Designing a minibinder against AvrRpt2

How does a small protein grip a surface where aromatic rings lie among positively charged side chains? Rings offer nonpolar area to cover, while charges and exposed backbone need polar partners to replace the water they lose. That is the problem at this site on the cysteine protease avirulence protein AvrRpt2, from Burkholderia.

The target sequence is: MKRPNYRLLTVPLVGQRRNSDGEWLTLDKGDGKGPQPHGDMACWYAAACMVSYYFRPGPRLGLPDVWRKDQGMAQASISKLIRVEGLMALDPPKPFKTEVTTEWLEDALWRYGPIWAGGAFHMGQQHAIVVTGVKDTVVFYNDPWEPAAKTMDIKMFRSALGPHDNCLLVKGSLKTHY

The starting minibinder, 77 residues long, is: SNMDFREVARYFVPLLKKMGLSADDTADMSDEEVKEIIRRVFEEEGEEYDEDDVDVALFQIRMFHEAGLSLEAFAAQ

Backbone model:
Amino acid sequence: MKRPNYRLLTVPLVGQRRNSDGEWLTLDKGDGKGPQPHGDMACWYAAACMVSYYFRPGPRLGLPDVWRKDQGMAQASISKLIRVEGLMALDPPKPFKTEVTTEWLEDALWRYGPIWAGGAFHMGQQHAIVVTGVKDTVVFYNDPWEPAAKTMDIKMFRSALGPHDNCLLVKGSLKTHY
Amino acid sequence: SNMDFREVARYFVPLLKKMGLSADDTADMSDEEVKEIIRRVFEEEGEEYDEDDVDVALFQIRMFHEAGLSLEAFAAQ
């Protein structure tokens, strides 16, 4: 492979708790406190939007029926996300915790664009991020929590990755958009 | 190749214009015709490439064709 030892993509940031204008998303939970901040569990959706918007930027299209509530995505729902969002799963070398390298990620970024990644990326809890680049041992990513562009070492990335199959997703079809 | 797909698209569109073609005209071309244009993009930009690079670029171009989306608009981003 004769590509550079780095790759950096420009990927739009999408927040899980903020709309496209940067305002907090709110939901009235019916507890008498009125609208309250919402979206704590919507990382998987915001990350899917970032992957799609790299190819087809536009206004936020609204929440898809797959996720509208403040609920996380169960492992069994990954196949539904793939289908509804026009994604396809990568087949990284296994075991993930030792065999995923920045070279492998660089090749995937070159072939497919930004990568939706599921793992223990939020204080050890399951979270979705978008891998946007690599350089040497550094992984560049967008975190929908803030949202913010961030970095981590490849060793931290692969130790957090998964453990579910289909934890690395890319855009496979542009017909399905959000 | 050192070029990601948006970079390939940025050279692909002008090359087509020099040939008297639009990016949308490639939707009607055979895979081999589109591949030949992709090879010219790599060669004119001085990029080292193999046929796997060409196949990847074709796949990405066809994603736009299948969705009816403008490759030209994507390149301009």

Every structure here is predicted, and every binding outcome is computed from those structures rather than measured. Each design makes substitutions in the incumbent, the best binder so far, and is compared with it.

Q: Binder F64, in helix 4, rests against target F55 and L174. Imagine a design that differs only by F64M. How would its affinity compare?

A: Predicted affinity is lower, and the model cannot place the binder reliably. A flexible methionine may be a poor replacement for the flat ring.

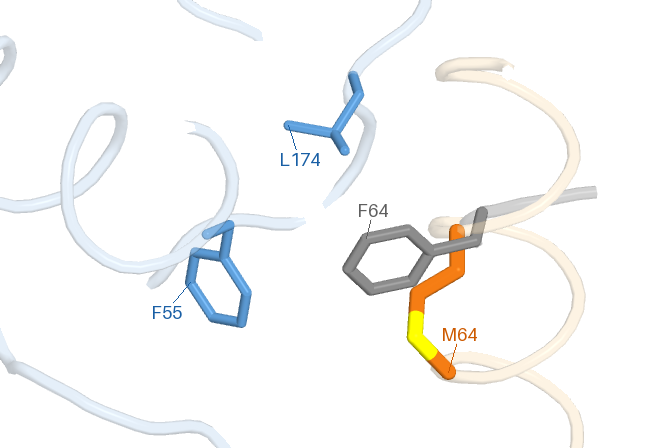
F64M beside target F55 and L174, with the old side chain gray, the new one orange and target residues blue. In every panel, a dashed line is a polar contact in that particular model; the text goes by what most predictions agree on, which may be fewer bonds.

Q: Binder S1 grazes target R3, R7 and W110, binder D4 lies against target L9, and binder E66 brushes target K175. True or false: S1R/D4L/E66L strengthens binding.

A: False; predicted binding gets weaker. With no dependable structure, the loss cannot be traced to any one substitution.

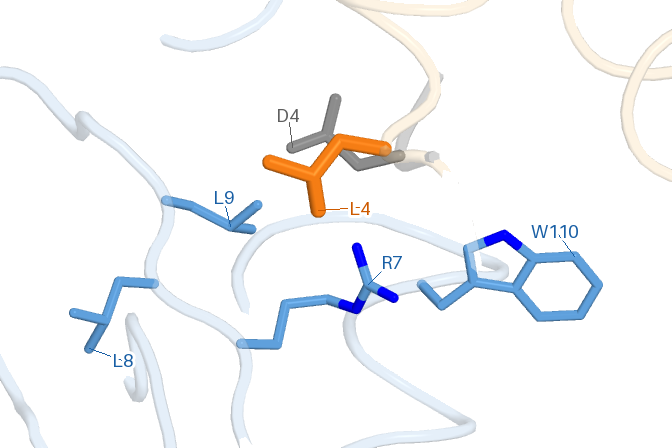
D4L laid onto the incumbent's pose, near target R7, L9 and W110.

Q: Binder D4 touches target L9, binder Q60 hydrogen-bonds to the backbone of target R111, and binder F64 meets target F55 and L174. Is D4W/Q60A/F64Q an upgrade?

A: No, a predicted downgrade, with the binder's placement uncertain. Removing a hydrogen-bonding side chain and making a nonpolar contact polar could both contribute.

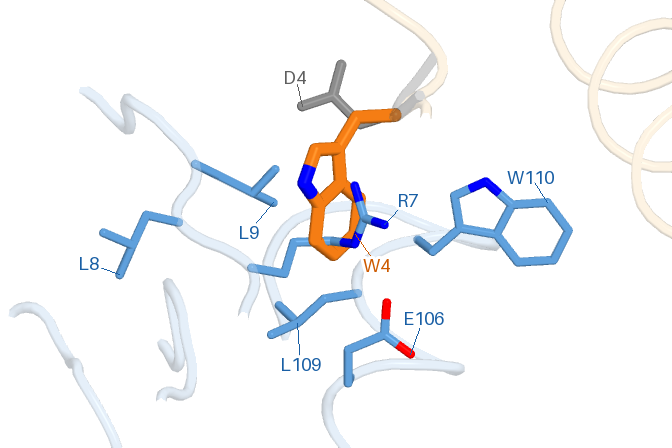
D4W laid onto the incumbent's pose, near target L9, L109 and W110.

Q: Binder Q60 bonds to the backbone of target R111, binder L69 leans on target R56 and L174, and binder F74 covers target Y54 and F55. Would Q60I/L69W/F74M help or hurt?

A: It is predicted to hurt. Several parts of the interface change together, and no trustworthy complex emerges to show which matters.

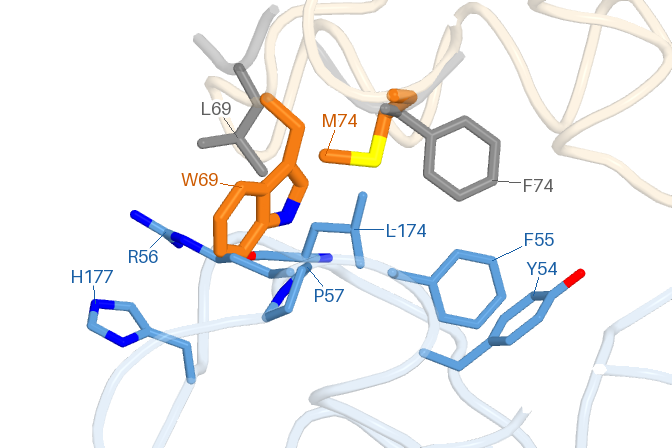
L69W and F74M laid onto the incumbent's pose, near target Y54, F55, R56 and L174.

Q: Binder M63, in helix 4, nestles against target F55, G172 and L174. How would affinity compare with M63T alone?

A: It is computed to be lower, and the new contacts are uncertain. Short, branched threonine probably lacks methionine's reach.

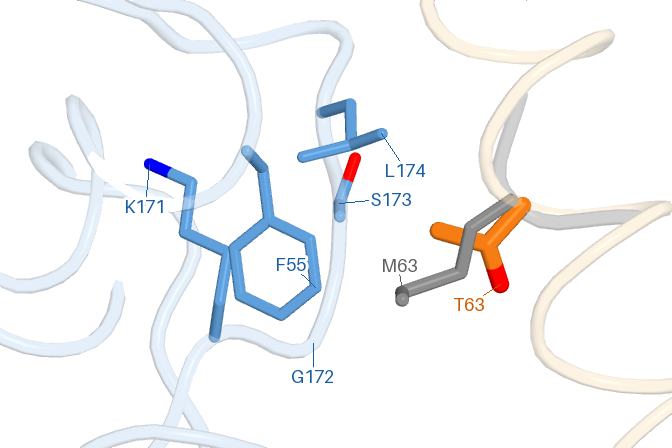
M63T laid onto the incumbent's pose, near target F55, G172 and L174.

Q: Binder Q60, also in helix 4, hydrogen-bonds to the backbone of target R111. True or false: Q60E strengthens binding.

A: False; modelled binding weakens, and no clear docking arrangement emerges. Glutamate has nearly glutamine's shape but cannot donate a hydrogen bond, so it may be a poor partner for a backbone carbonyl.

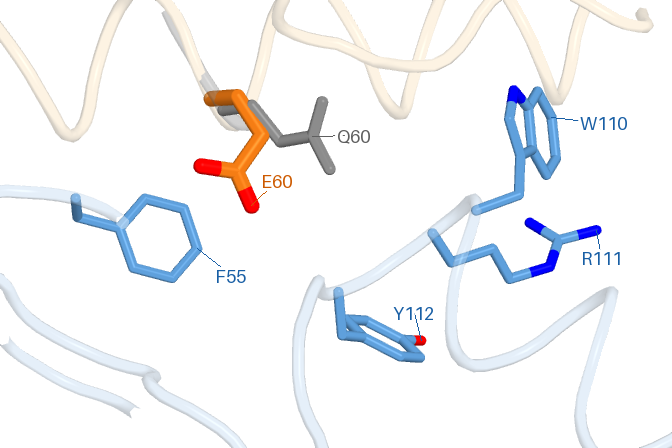
Q60E laid onto the incumbent's pose, near target W110, R111 and Y112.

Q: Binder N2, in the opening loop, touches target R3 and P4. Binder F64 meets target F55 and L174, and binder F74 meets target Y54 and F55. Is N2L/F64I/F74Y an upgrade?

A: No, a computed downgrade, without a reliable complex. Losing the ring at 64 is a plausible cause, though this design does not isolate it.

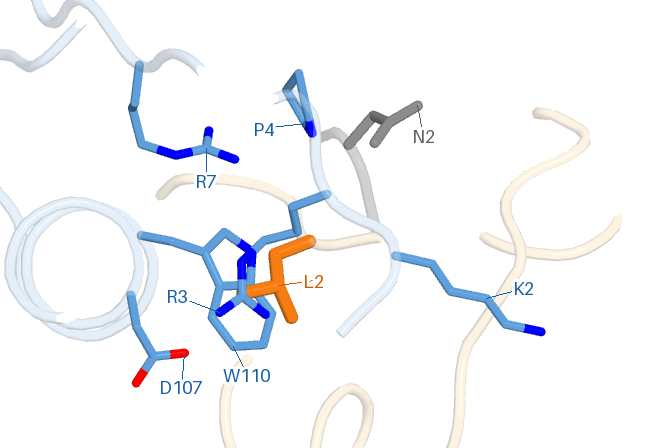
N2L laid onto the incumbent's pose, near target R3, P4 and W110.

Q: Would F64L alone help or hurt, replacing the binder ring that sits on target F55 and L174?

A: It is expected to hurt, and the binder's position is again in doubt. Leucine and methionine are both nonpolar and both fall short, suggesting that the ring's size or shape matters.

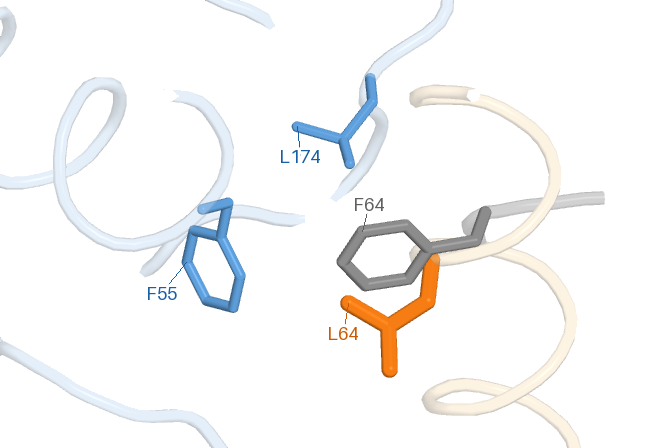
F64L beside target F55 and L174.

Q: Imagine M63G, which removes the binder side chain touching target F55, G172 and L174. How would affinity compare?

A: Predicted affinity drops, with no convincing placement. As with threonine, lost reach is a likely reason, and glycine may also loosen the helix.

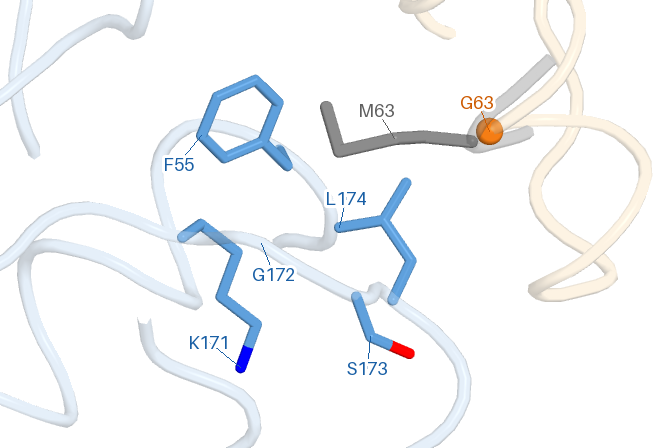
M63G laid onto the incumbent's pose, near target F55, G172 and L174.

Q: Binder V13, in helix 1, has no lasting target contact. In helix 4, binder F59 touches target M88, and binder Q60 bonds to the backbone of target R111. True or false: V13I/F59R/Q60R strengthens binding.

A: True, predicted binding improves greatly, and this design becomes the incumbent. Binder R60 keeps the backbone bond and also lies against target F55 and Y112, perhaps because arginine combines hydrogen-bond donors with a long stem. Binder I13 stays off the target, and binder R59 sits near the like charge of target R111, normally a liability.

Elsewhere, binder N2 trades target R3 for Y6, binder M3 gains a backbone hydrogen bond to target R7, and binder V8 meets target W110, while binder M63 leaves target F55 and G172. No single substitution can take the credit.

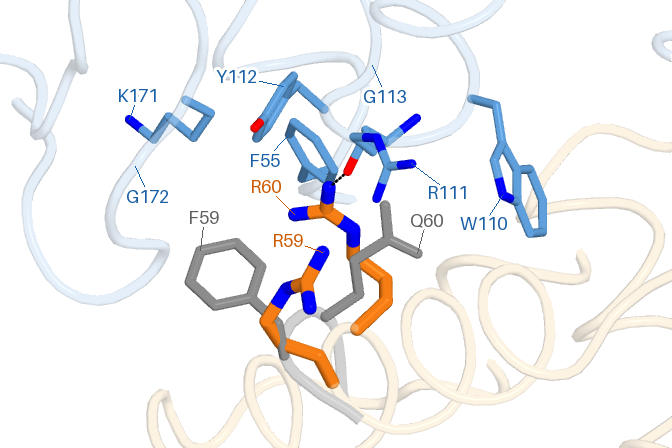
Q60R and F59R beside target F55, W110, R111 and Y112.

Q: Binder P14, in helix 1, makes no consistent contact with the target. Is P14K an upgrade?

A: Yes, a predicted upgrade, and it is carried forward. Binder K14 also stays off the target, but binder D4 now hydrogen-bonds to target Y54, and binder R59 rests on target Y112. Binder R60 moves its backbone bond from target R111 to W110 and leaves target F55 and Y112. Proline disrupts helical hydrogen bonding, so replacing it may let helix 1 settle and adjust the interface indirectly.

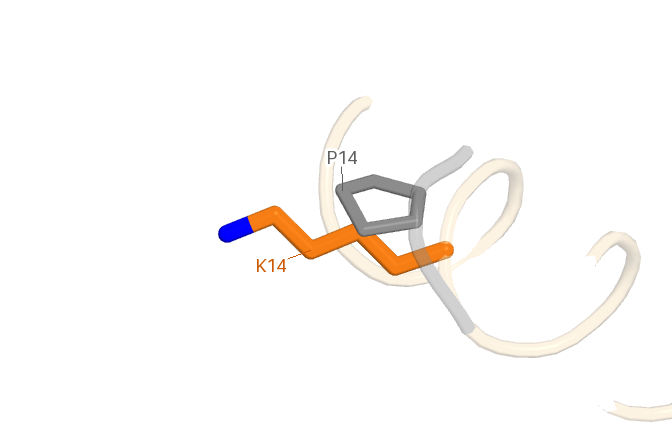
P14K, with no target residue close enough to draw.

Q: Binder I13, in helix 1, has no lasting target contact. Would I13V, restoring the original residue, help or hurt?

A: It is predicted to hurt. Binder V13 remains off the target, yet the bond from binder D4 to target Y54 disappears. Binder R59 loses target Y112 and a bond to the backbone of target R111, while binder R60 regains target F55. Isoleucine therefore contributes in this background, possibly by filling the binder's interior better.

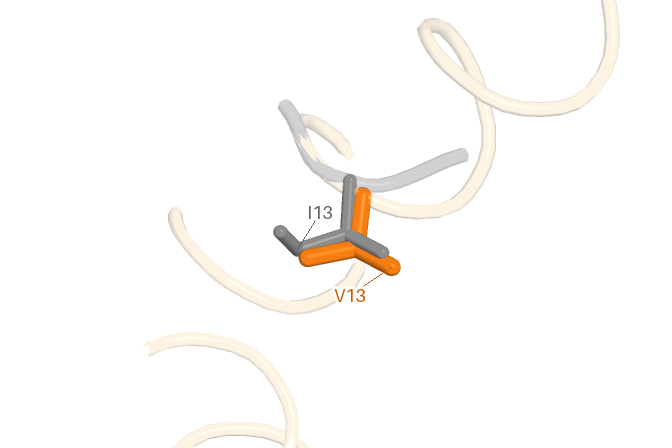
I13V, with no target residue close enough to draw.

Q: Binder D4 touches target L9 and bonds to target Y54. Binder R6 lies along that tyrosine and bonds to its backbone, and binder L69 meets target R56 and L174. How would affinity compare with D4G/R6W/L69I?

A: Predicted affinity is far lower, and the complex cannot be modelled with confidence. Removing both side chains that bond to target Y54 is a plausible cause, but the substitutions are not separated.

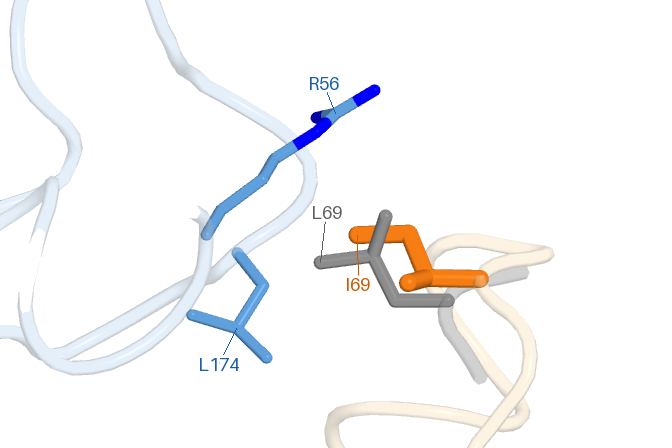
L69I beside target R56 and L174.

Q: Binder R40, in helix 3, has no regular target partner, binder D52 forms a salt bridge with target R111, and binder L69 touches target R56 and L174. True or false: R40K/D52E/L69Q strengthens binding.

A: False; predicted binding is essentially unchanged, so the incumbent stays. Binder E52 keeps the salt bridge and adds packing against target R111, while binder Q69 retains only target R56. Binder R59 loses its bond to the target backbone. Small gains and losses may cancel.

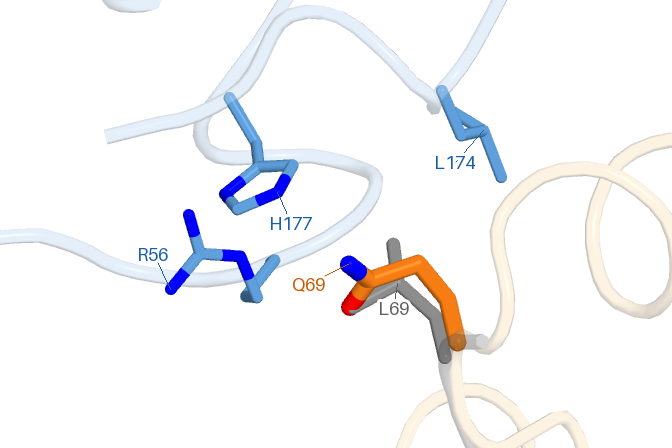
L69Q beside target R56, L174 and H177.

Q: In the binder's loops, N2 skims target P4, Y6 and R7, binder D50 has no lasting contact, and binder L69 meets target R56 and L174. Is N2V/D50W/L69Q an upgrade?

A: No, more of a sidegrade in the prediction, and it is not kept. Binder W50 reaches target M1, binder Q69 hydrogen-bonds to target R56, and binder D53 settles against target W110. Lost contacts may offset these, as binder Q69 misses target L174 and binder F64 slips off target F55.

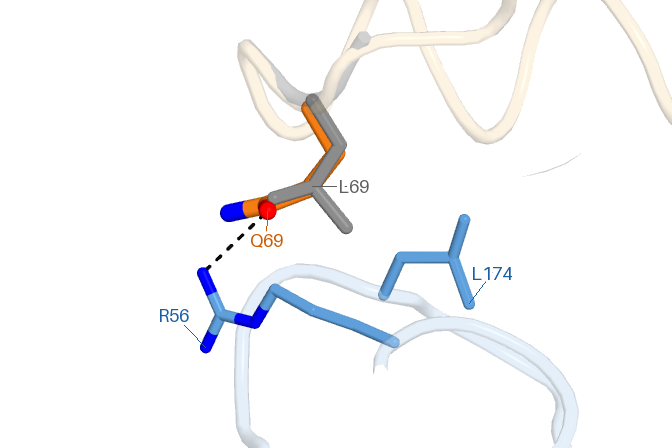
L69Q beside target R56 and L174.

Q: Binder F5, in helix 1, only grazes target W110. Would F5Y help or hurt?

A: It is predicted to hurt badly. Binder Y5 rests on target W110, binder R6 bonds to the backbone of target T10, and binder R60 meets target F55. However, binder R59 and R60 both lose their bonds to the target backbone, binder R59 leaves target Y112, and binder D52 approaches the like charge of target D107. Accommodating the added hydroxyl may shift helix 4.

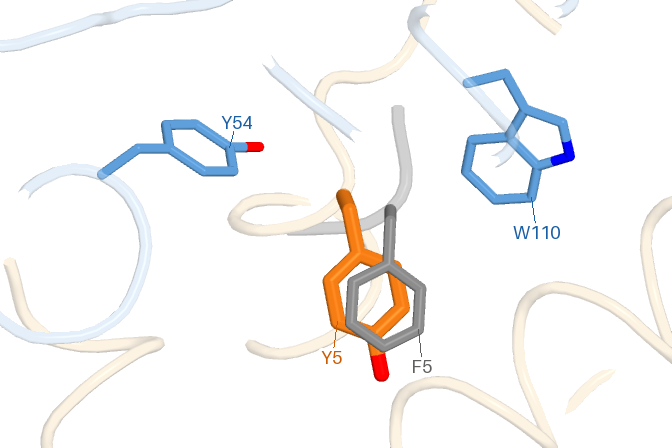
F5Y beside target Y54 and W110.

The best design overall carries V13I/P14K/F59R/Q60R. It is predicted to bind far better than the start, with a confidently modelled interface.

Its sequence is: SNMDFREVARYFIKLLKKMGLSADDTADMSDEEVKEIIRRVFEEEGEEYDEDDVDVALRRIRMFHEAGLSLEAFAAQ

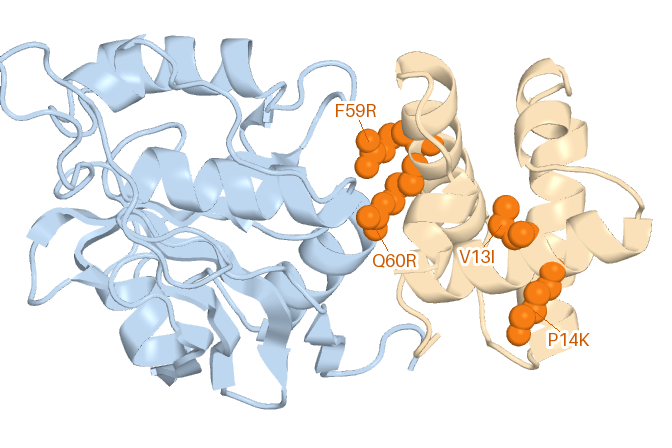
The final complex, with the target pale blue, the binder pale orange and the side chains changed from the start as orange spheres.

The predictions favor a binder that covers the target's nonpolar patch and supplies polar partners beside it. On the nonpolar side, they favor an aromatic ring at binder 64 against target F55 and L174, and methionine's reach at binder 63 against target G172 and L174. Binder F74 covers target Y54 and F55, and binder V8, F42 and V56 meet target W110, though none of these four is tested alone.

On the polar side, the favored design has arginines at binder 59 and 60, introduced together, bonding to the backbone of target R111 and W110. Acidic binder D52 and D53 pair with target R111 and R3, and binder D4 and R6 hydrogen-bond to target Y54. Glutamate at binder 52 and glutamine at binder 69 appear tolerated in the combinations tried. Away from the interface, helix 1 does better with isoleucine at 13 and lysine in place of proline at 14.

The predictions argue against shortening binder M63, removing the ring of binder F64, placing an acid at binder 60 or adding a hydroxyl to binder F5, and, less certainly, against giving up the side chains that bond to target Y54.